The target is a bacterial quinol monooxygenase.

Target sequence: MKKETIFNLAILEAKAGQQDQLRDALRALVPFTRQEAGCLDYTLFELADKPGTFYMRESFRDQAALDAHFRMPYFKAFEKRFDELLARPLQLVGLKEVP

Starting minibinder: SYSPEDRETLEEVIDLTMEALFHVLVGLDTSKQSREYARQVEELIPKMGPRAARRARRLARLGKKFAKKAKKLDPETAKKLPAILVRAAMRARQ

Co-folded model of the target and the binder:
């Protein structure tokens, strides 16, 4: 079975007036996610020129690890707030490492 | 060594406990929501055999302690609580 490291960039843009709430939710996800056995990187950035828009740089050991992340209770709790917090659907951009 | 049913129910308690701490950390906990999480855990505990129930109660008590502690700690220190709770959950699964 092929297991390839998953590299993603998640892009999250807050609704007007929800920037602080989105920031708090994303910050709370980090310590939970970093304890997942399959999580290799989970690092939150806020765009310097566009406050309220965030990038999560993430990598997971394989697709099964990423799928497990999406099933975590803290992720599901965050997901329930997407309509409240996000100006548009979360964008998940798949990446390939360039050696 | 849990029955499949006990393992599944224990995972529900683990999930509720983590979700509750997440809500405290994001500042969304309310007295009503906190009571709801506690009620759901109390409904699940009688459905398990004695060993699983004992571990679920211990985990739930730890989660409540962490929720209170999170409100008293500076934000940077409070962020350490998920790691400790996750490790406790891993031990409860064994």
């Amino acid at each position: 079975m092929k297991k390839e490291t998953i590299f993603n960039l998640a892009i999250l843009e807050a609704k007007a007036g929800q920037q602080d709430q989105l920031r708090d939710a994303l910050r709370a996800l980090v310590p939970f996610t970093r304890q997942e056995a399959g999580c290799l990187d989970y690092t939150l950035f806020e765009l310097a020129d566009k406050p309220g828009t965030f990038y999560m740089r993430e990598s997971f050991r394989d697709q099964a690890a990423l799928d497990a992340h999406f099933r975590m209770p803290y992720f599901k709790a965050f997901e329930k707030r997407f309509d409240e917090l996000l100006a548009r659907p979360l964008q998940l951009v798949g990446l390939k490492e360039v050696p | 060594s849990y029955s499949p049913e006990d393992r599944e129910t224990l995972e529900e308690v683990i999930d509720l406990t983590m979700e509750a701490l997440f809500h405290v950390l994001v500042g969304l906990d309310t007295s009503k929501q906190s009571r709801e999480y506690a009620r759901q855990v109390e409904e699940l505990i009688p459905k398990m055999g004695p060993r699983a129930a004992r571990r679920a109660r211990r985990l739930a008590r730890l989660g409540k302690k962490f929720a209170k502690k999170a409100k008293k700690l500076d934000p940077e220190t409070a962020k350490k609580l998920p790691a400790i709770l996750v490790r406790a959950a891993m031990r409860a699964r064994q």

All structures and outcomes described here come from computation, and none has been measured in an experiment.

What does R87Y do in helix 4 of the binder? The variant ranks worse, so the starting design remains the template, the best design so far on which each variant is built. The binder's R87 only grazes target Q35, yet with tyrosine there the binder can no longer be placed reliably on the target. A rigid ring may be harder to accommodate than a flexible, charged chain, but so faint a contact explains little.

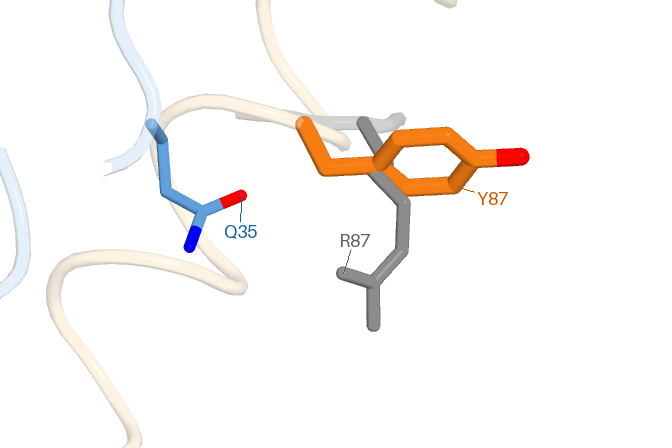
R87Y is laid onto the template's pose beside target Q35, with the old side chain in gray, the new one in orange and the target in blue. Each close-up shows one of several predicted models, with close polar atoms joined by dashes; the text counts only contacts that most of the models share.

How does a larger ring fare in helix 1, with F22W? The predicted effect is negative. In the template, the binder's F22 sits in a hydrophobic pocket formed by target A28, L29, F32, Y74, A77 and F78. Tryptophan yields no dependable model of the complex, which suggests that its double ring fits poorly in a space that suits phenylalanine.

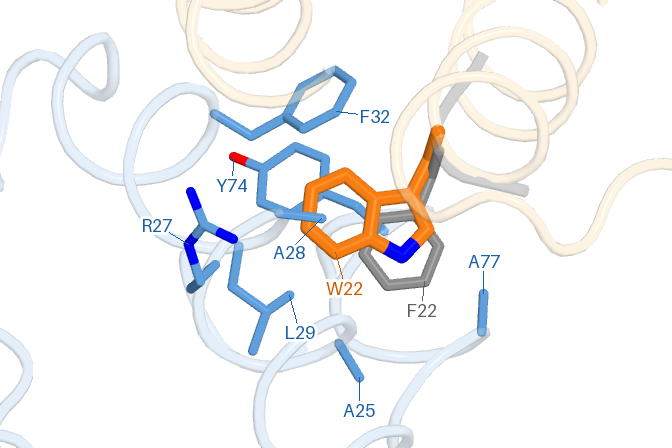
F22W is overlaid on the template's pose among target A28, L29, F32, Y74 and A77.

What if E19D, L25K, L28V and K79M are made together? Computed binding goes down, and the binding mode becomes uncertain. In the template, binder L25 rests on target F32, binder L28 lies against target R81, and binder E19 skims target P73 and K80. K79M removes a positive charge close to target R27, which should ease repulsion, but L25K puts a charge where leucine meets an aromatic ring. That cost may outweigh any relief, though the edits cannot be judged separately.

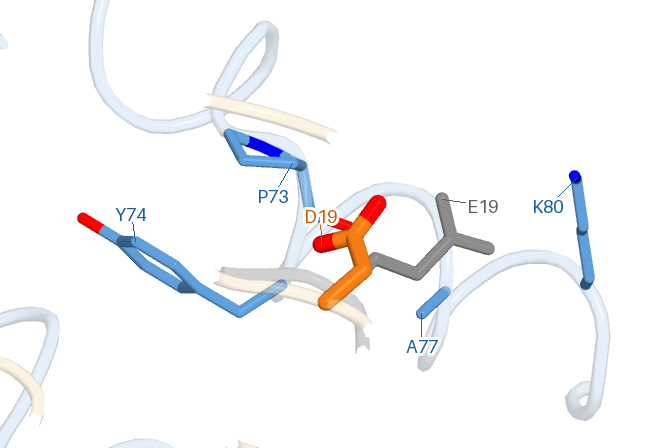
E19D is shown on the template's pose with target P73, Y74, A77 and K80.

Does M18W, in helix 1, change the ranking? The variant ranks about the same, and the template stays. The binder's methionine touches target P73 and Y74, whereas tryptophan keeps only P73 and the binder shifts. Binder E12 now reaches target K80, while binder D15 meets target K76 and forms a salt bridge with K80. Meanwhile binder F22 loses target A28, L29 and A77, so gains at the polar edge appear to be offset in the pocket.

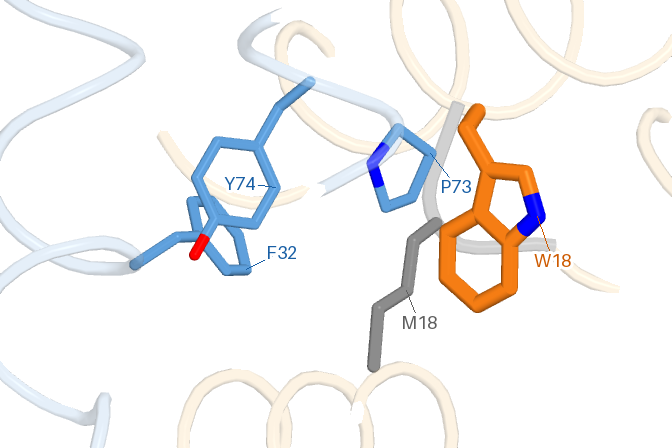
M18W appears with target F32, P73 and Y74.

What comes of combining D15T, L25S, L28F and K79R? This variant is predicted to bind worse, and it has no well-defined position on the target. The edits alter the binder's contacts from D15 to target P73, from L25 to target F32 and from L28 to target R81. Serine offers much less nonpolar surface than leucine, and arginine preserves the like charge near target R27. Either feature could matter, but no single edit can be blamed.

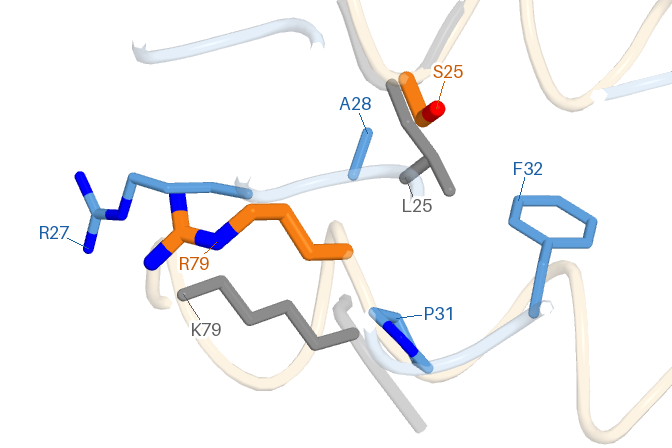
K79R and L25S are drawn with target R27, A28, P31 and F32.

How much does one extra carbon matter, with V86L in helix 4? Enough that the variant ranks worse. The binder's V86 lies against target Q35, and with leucine no trustworthy arrangement of the two proteins emerges. Leucine branches farther from the backbone and reaches farther out, so a plausible reading is that helix 4 sits too close to the target to take it.

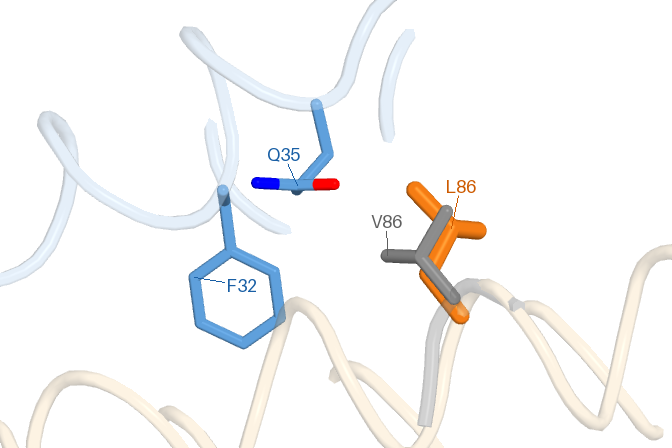
V86L is placed on the template's pose next to target F32 and Q35.

And what about a shorter side chain in helix 1, with V26A? The variant ranks far better and becomes the template. Alanine keeps valine's contact with target A25, and the gains come elsewhere: binder M18 reaches target M72, binder F22 adds target A25, and binder V86 adds target F32. Valine's branches probably hold the two surfaces slightly apart, while alanine, which also favors a helix, lets them settle together. Trimming one side chain can thus improve packing well beyond its own position.

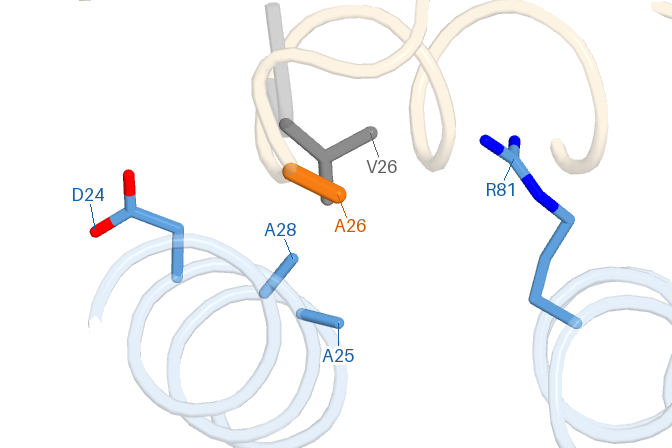
V26A is shown with target D24, A25, A28 and R81.

With A26 now in the binder, where do E19K, L25F, G27A and V86L lead? Computed binding goes down sharply, and the model cannot settle on a complex. In the template, binder L25 touches target A28 and F32, the backbone of binder G27 hydrogen-bonds to target Q21, and binder V86 nestles among target F32, Q35, E36 and Y74. Each of these side chains grows, and E19K reverses a charge near target K80. V86L is a suspect, given its earlier result alone, but the others may contribute.

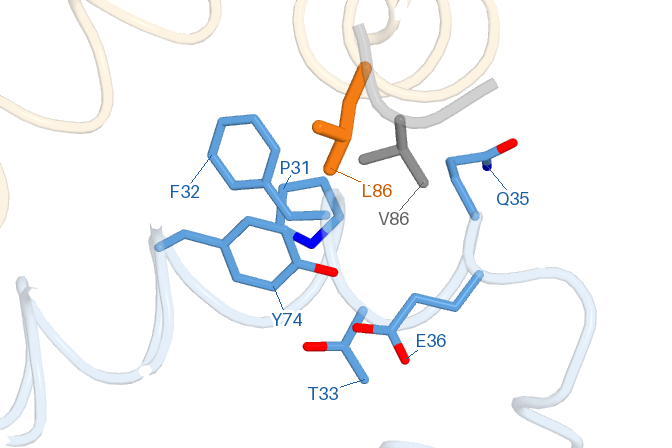
V86L is seen among target P31, F32, Q35, E36 and Y74.

How does the set F22Y, V24A, L25V and L28H compare? It ranks far worse, with no reliable placement on the target. F22Y brings a hydroxyl to the hydrophobic pocket, where burying it without a partner would be costly. L25V shortens the side chain that meets target A28 and F32, and L28H puts a polar ring in the loop beside target Q21 and R81. Binder V24 has no lasting target contact, so the other three edits are likelier causes.

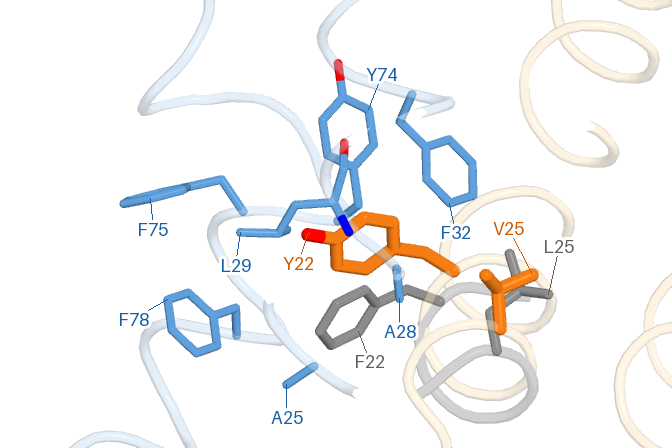
F22Y and L25V are superimposed on the template's pose with target A25, A28, L29, F32, Y74 and F78.

What happens when a flexible chain replaces the ring, in F22M? The predicted effect is strongly negative. The template's F22 contacts target A25, A28, L29, Y74, A77 and F78, while the methionine variant finds no convincing bound arrangement. Methionine is hydrophobic too, so nonpolar character alone seems insufficient. The pocket probably depends on the flat, rigid shape of the ring.

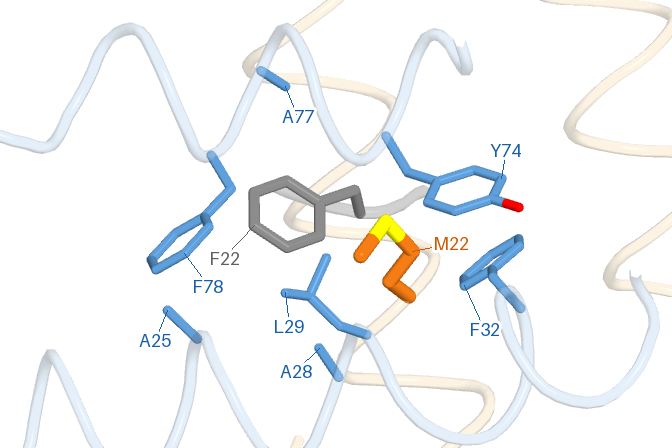
F22M is surrounded by target A25, A28, L29, F32, Y74, A77 and F78.

What is the result of A26P, L28W, P82M and M90W together? The variant is predicted to bind far worse, and its contacts cannot be assigned with confidence. Proline at binder position 26, facing target A25, removes a backbone hydrogen-bond donor and may distort helix 1. The other edits add bulk where binder L28 meets target Q21 and R81, binder P82 meets target P31 and F32, and binder M90 meets target E36. Distortion and crowding are both plausible, and this variant cannot tell them apart.

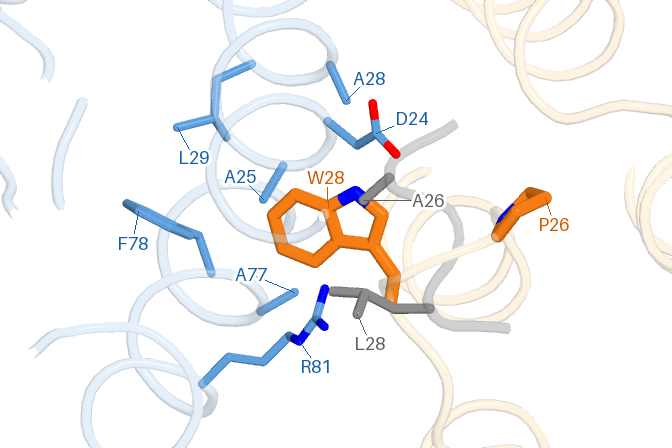
L28W and A26P are displayed with target D24, A25, A28, A77, F78 and R81.

How does a branched aliphatic side chain do in the pocket, with F22L? It ranks far worse. The binder's phenylalanine spans from target A25, A28 and L29 on one side to Y74, A77 and F78 on the other, and with leucine the docking becomes uncertain. Leucine is shorter and has no aromatic face, so it presumably cannot fill the same space. Alongside tryptophan and methionine, it points to a pocket that selects for both size and shape.

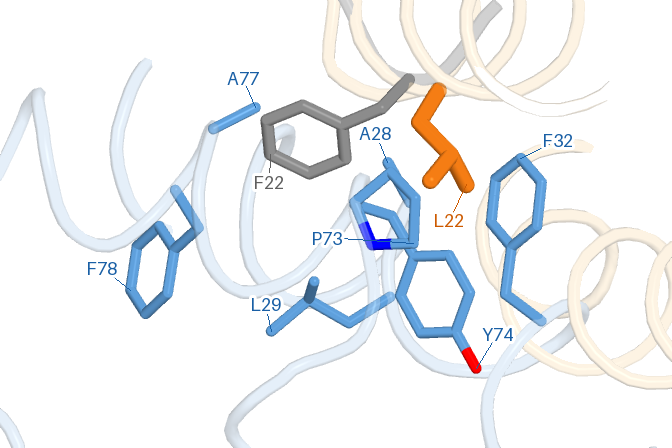
F22L is set onto the template's pose amid target A28, L29, F32, Y74, A77 and F78.

Over on helix 4, what does A83Y do? Computed binding goes down. Tyrosine touches target Q35, as alanine does, but binder R87 loses its hydrogen bond to that glutamine and binder M90 loses contact with target E36. The large ring seems to keep its own contact at the expense of its neighbors farther along the helix.

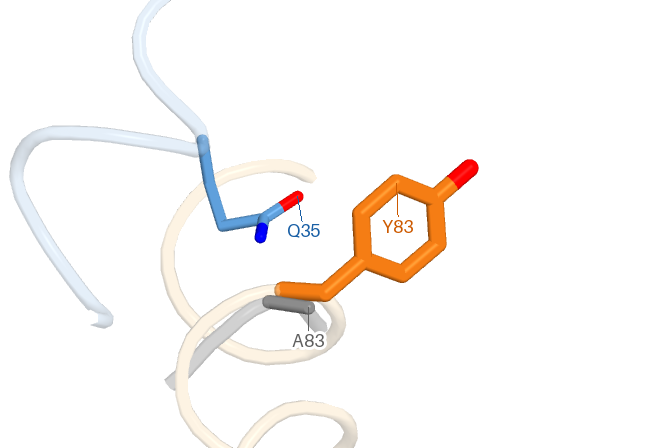
A83Y is pictured beside target Q35.

What if E19L, F22L and H23L accompany A83Y? The variant ranks far worse, and the binder sits differently on the target. Binder L19 lies against target A77 and R81, and binder L23 against target D24 and A28, where the old side chains make only glancing contacts with the target. Binder Y83 touches target Q35 and hydrogen-bonds to its backbone. Binder L22, however, reaches only target F32 and Y74. The new contacts apparently do not make up for a poorly filled pocket, though all four edits may share in the result.

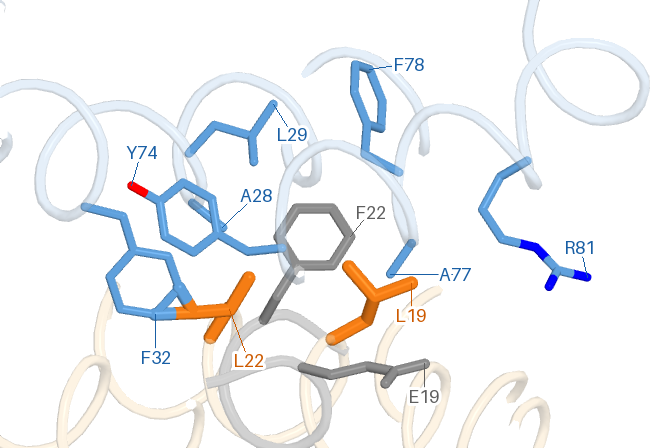
F22L and E19L appear with target A28, L29, F32, Y74, A77, F78 and R81.

Where does the combination of D15H, F22L, L25V and K79A land? Its predicted effect is large and negative, with no clear binding mode. In the template, binder D15 touches target P73, binder L25 covers target A28 and F32, and binder K79 just brushes target P31. F22L alone already causes a large drop, so it could account for this one, and little can be concluded about its companions.

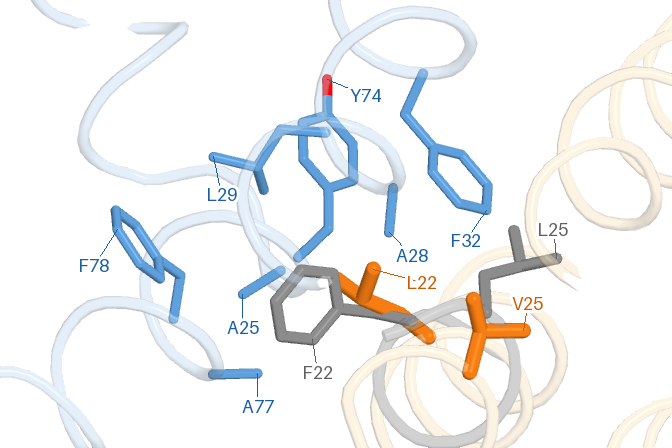
F22L and L25V are shown among target A25, A28, L29, F32, Y74, A77 and F78.

How do V24A, A26S, Q40K and F66L fare as a group? The variant is predicted to bind better, and all four edits enter the template. Binder S26 stays small and keeps the contact with target A25, while positions 24, 40 and 66, in binder helices 1, 2 and 3, make no persistent target contact before or after. Binder E19 now rests on target P73 and binder F22 regains target F32. In exchange, binder M18 loses target M72, and binder L25 and V86 lose F32. A subtle reseating may be responsible, but the contacts do not clearly explain the gain or single out an edit.

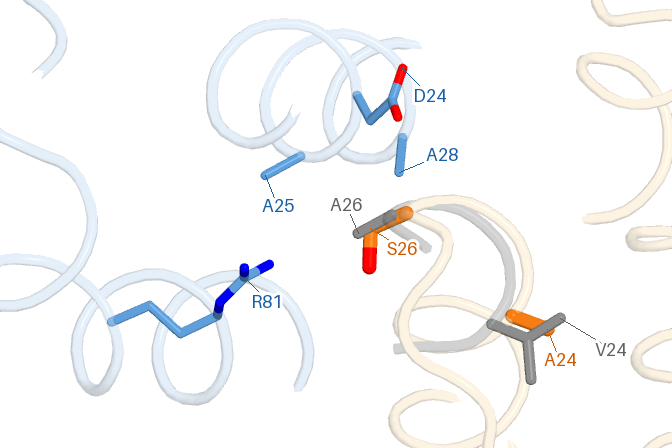
A26S and V24A are drawn with target D24, A25, A28 and R81.

What follows from the aromatic edits M18F, F22Y, L28Y and A83Y? Computed binding goes down steeply, and no credible complex is modelled. In the template, binder M18 touches target F32 and P73, binder F22 fills the pocket, binder L28 meets target R81, and binder A83 meets target Q35. Enlarging them all may overcrowd a close fit. A83Y is unfavorable alone on an earlier template, whereas F22Y appears only alongside other edits, so its own cost is uncertain.

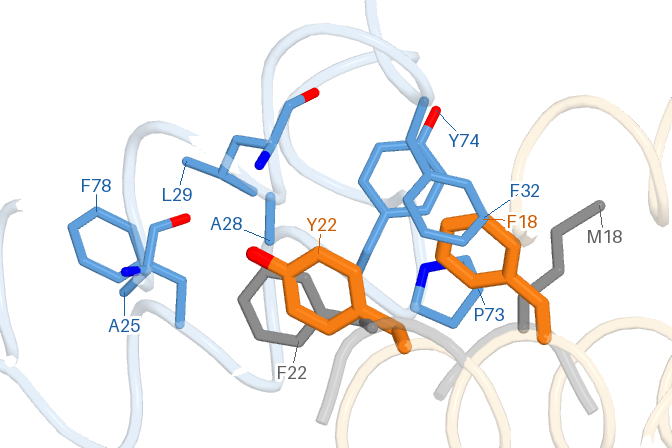
F22Y and M18F are laid over the template's pose with target A28, L29, F32, P73, Y74 and F78.

What does removing a charge from helix 1 do, with D15S? The predicted effect is about neutral, and the template keeps D15. Serine touches target P73 just as aspartate does, although binder S26 loses its contact with target A25. Proline offers no charge to pair with, which may be why either short side chain serves here.

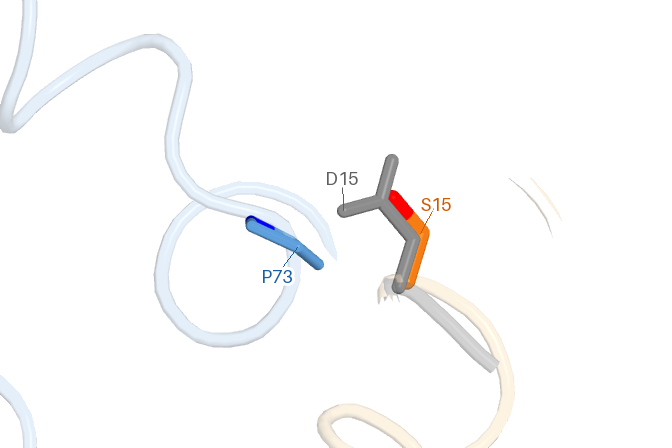
D15S is shown next to target P73.

The best design overall carries V24A, V26S (by way of alanine), Q40K and F66L, and it ranks far better than the start.

Its sequence is: SYSPEDRETLEEVIDLTMEALFHALSGLDTSKQSREYARKVEELIPKMGPRAARRARRLARLGKKLAKKAKKLDPETAKKLPAILVRAAMRARQ

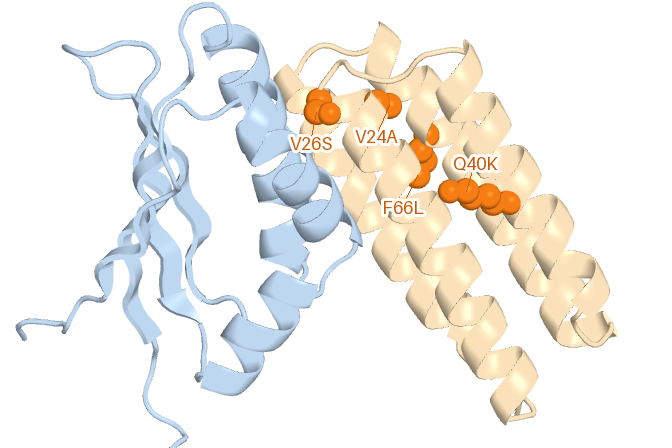
The final complex has the target in pale blue and the binder in pale orange, with side chains that differ from the start as orange spheres.

So what does this target want from a binder? The predictions favor phenylalanine at binder position 22, seated among target A28, L29, F32, Y74, A77 and F78, and a small residue, alanine or serine, at binder position 26 opposite target A25. Around these they favor medium-sized hydrophobic side chains: binder M18 and L21 on target F32, binder L25 on target A28, and binder L28 on target R81. Helix 4 does best with compact residues, with binder P82 against target P31 and F32, and binder A83 and V86 against target Q35. The edge by target P73, where binder D15, M18 and E19 lie, appears more tolerant, taking serine at 15 or tryptophan at 18 with little predicted change.

The predictions argue against tryptophan, methionine or leucine at binder position 22, valine at 26, tyrosine at 83 or 87, and leucine at 86. Changes to binder L25 and L28 occur only in groups that rank worse, so the case for keeping them is less direct. Overall, the computed preference is for one well-fitted aromatic ring, with neighbors small enough to let the helices lie close to the target.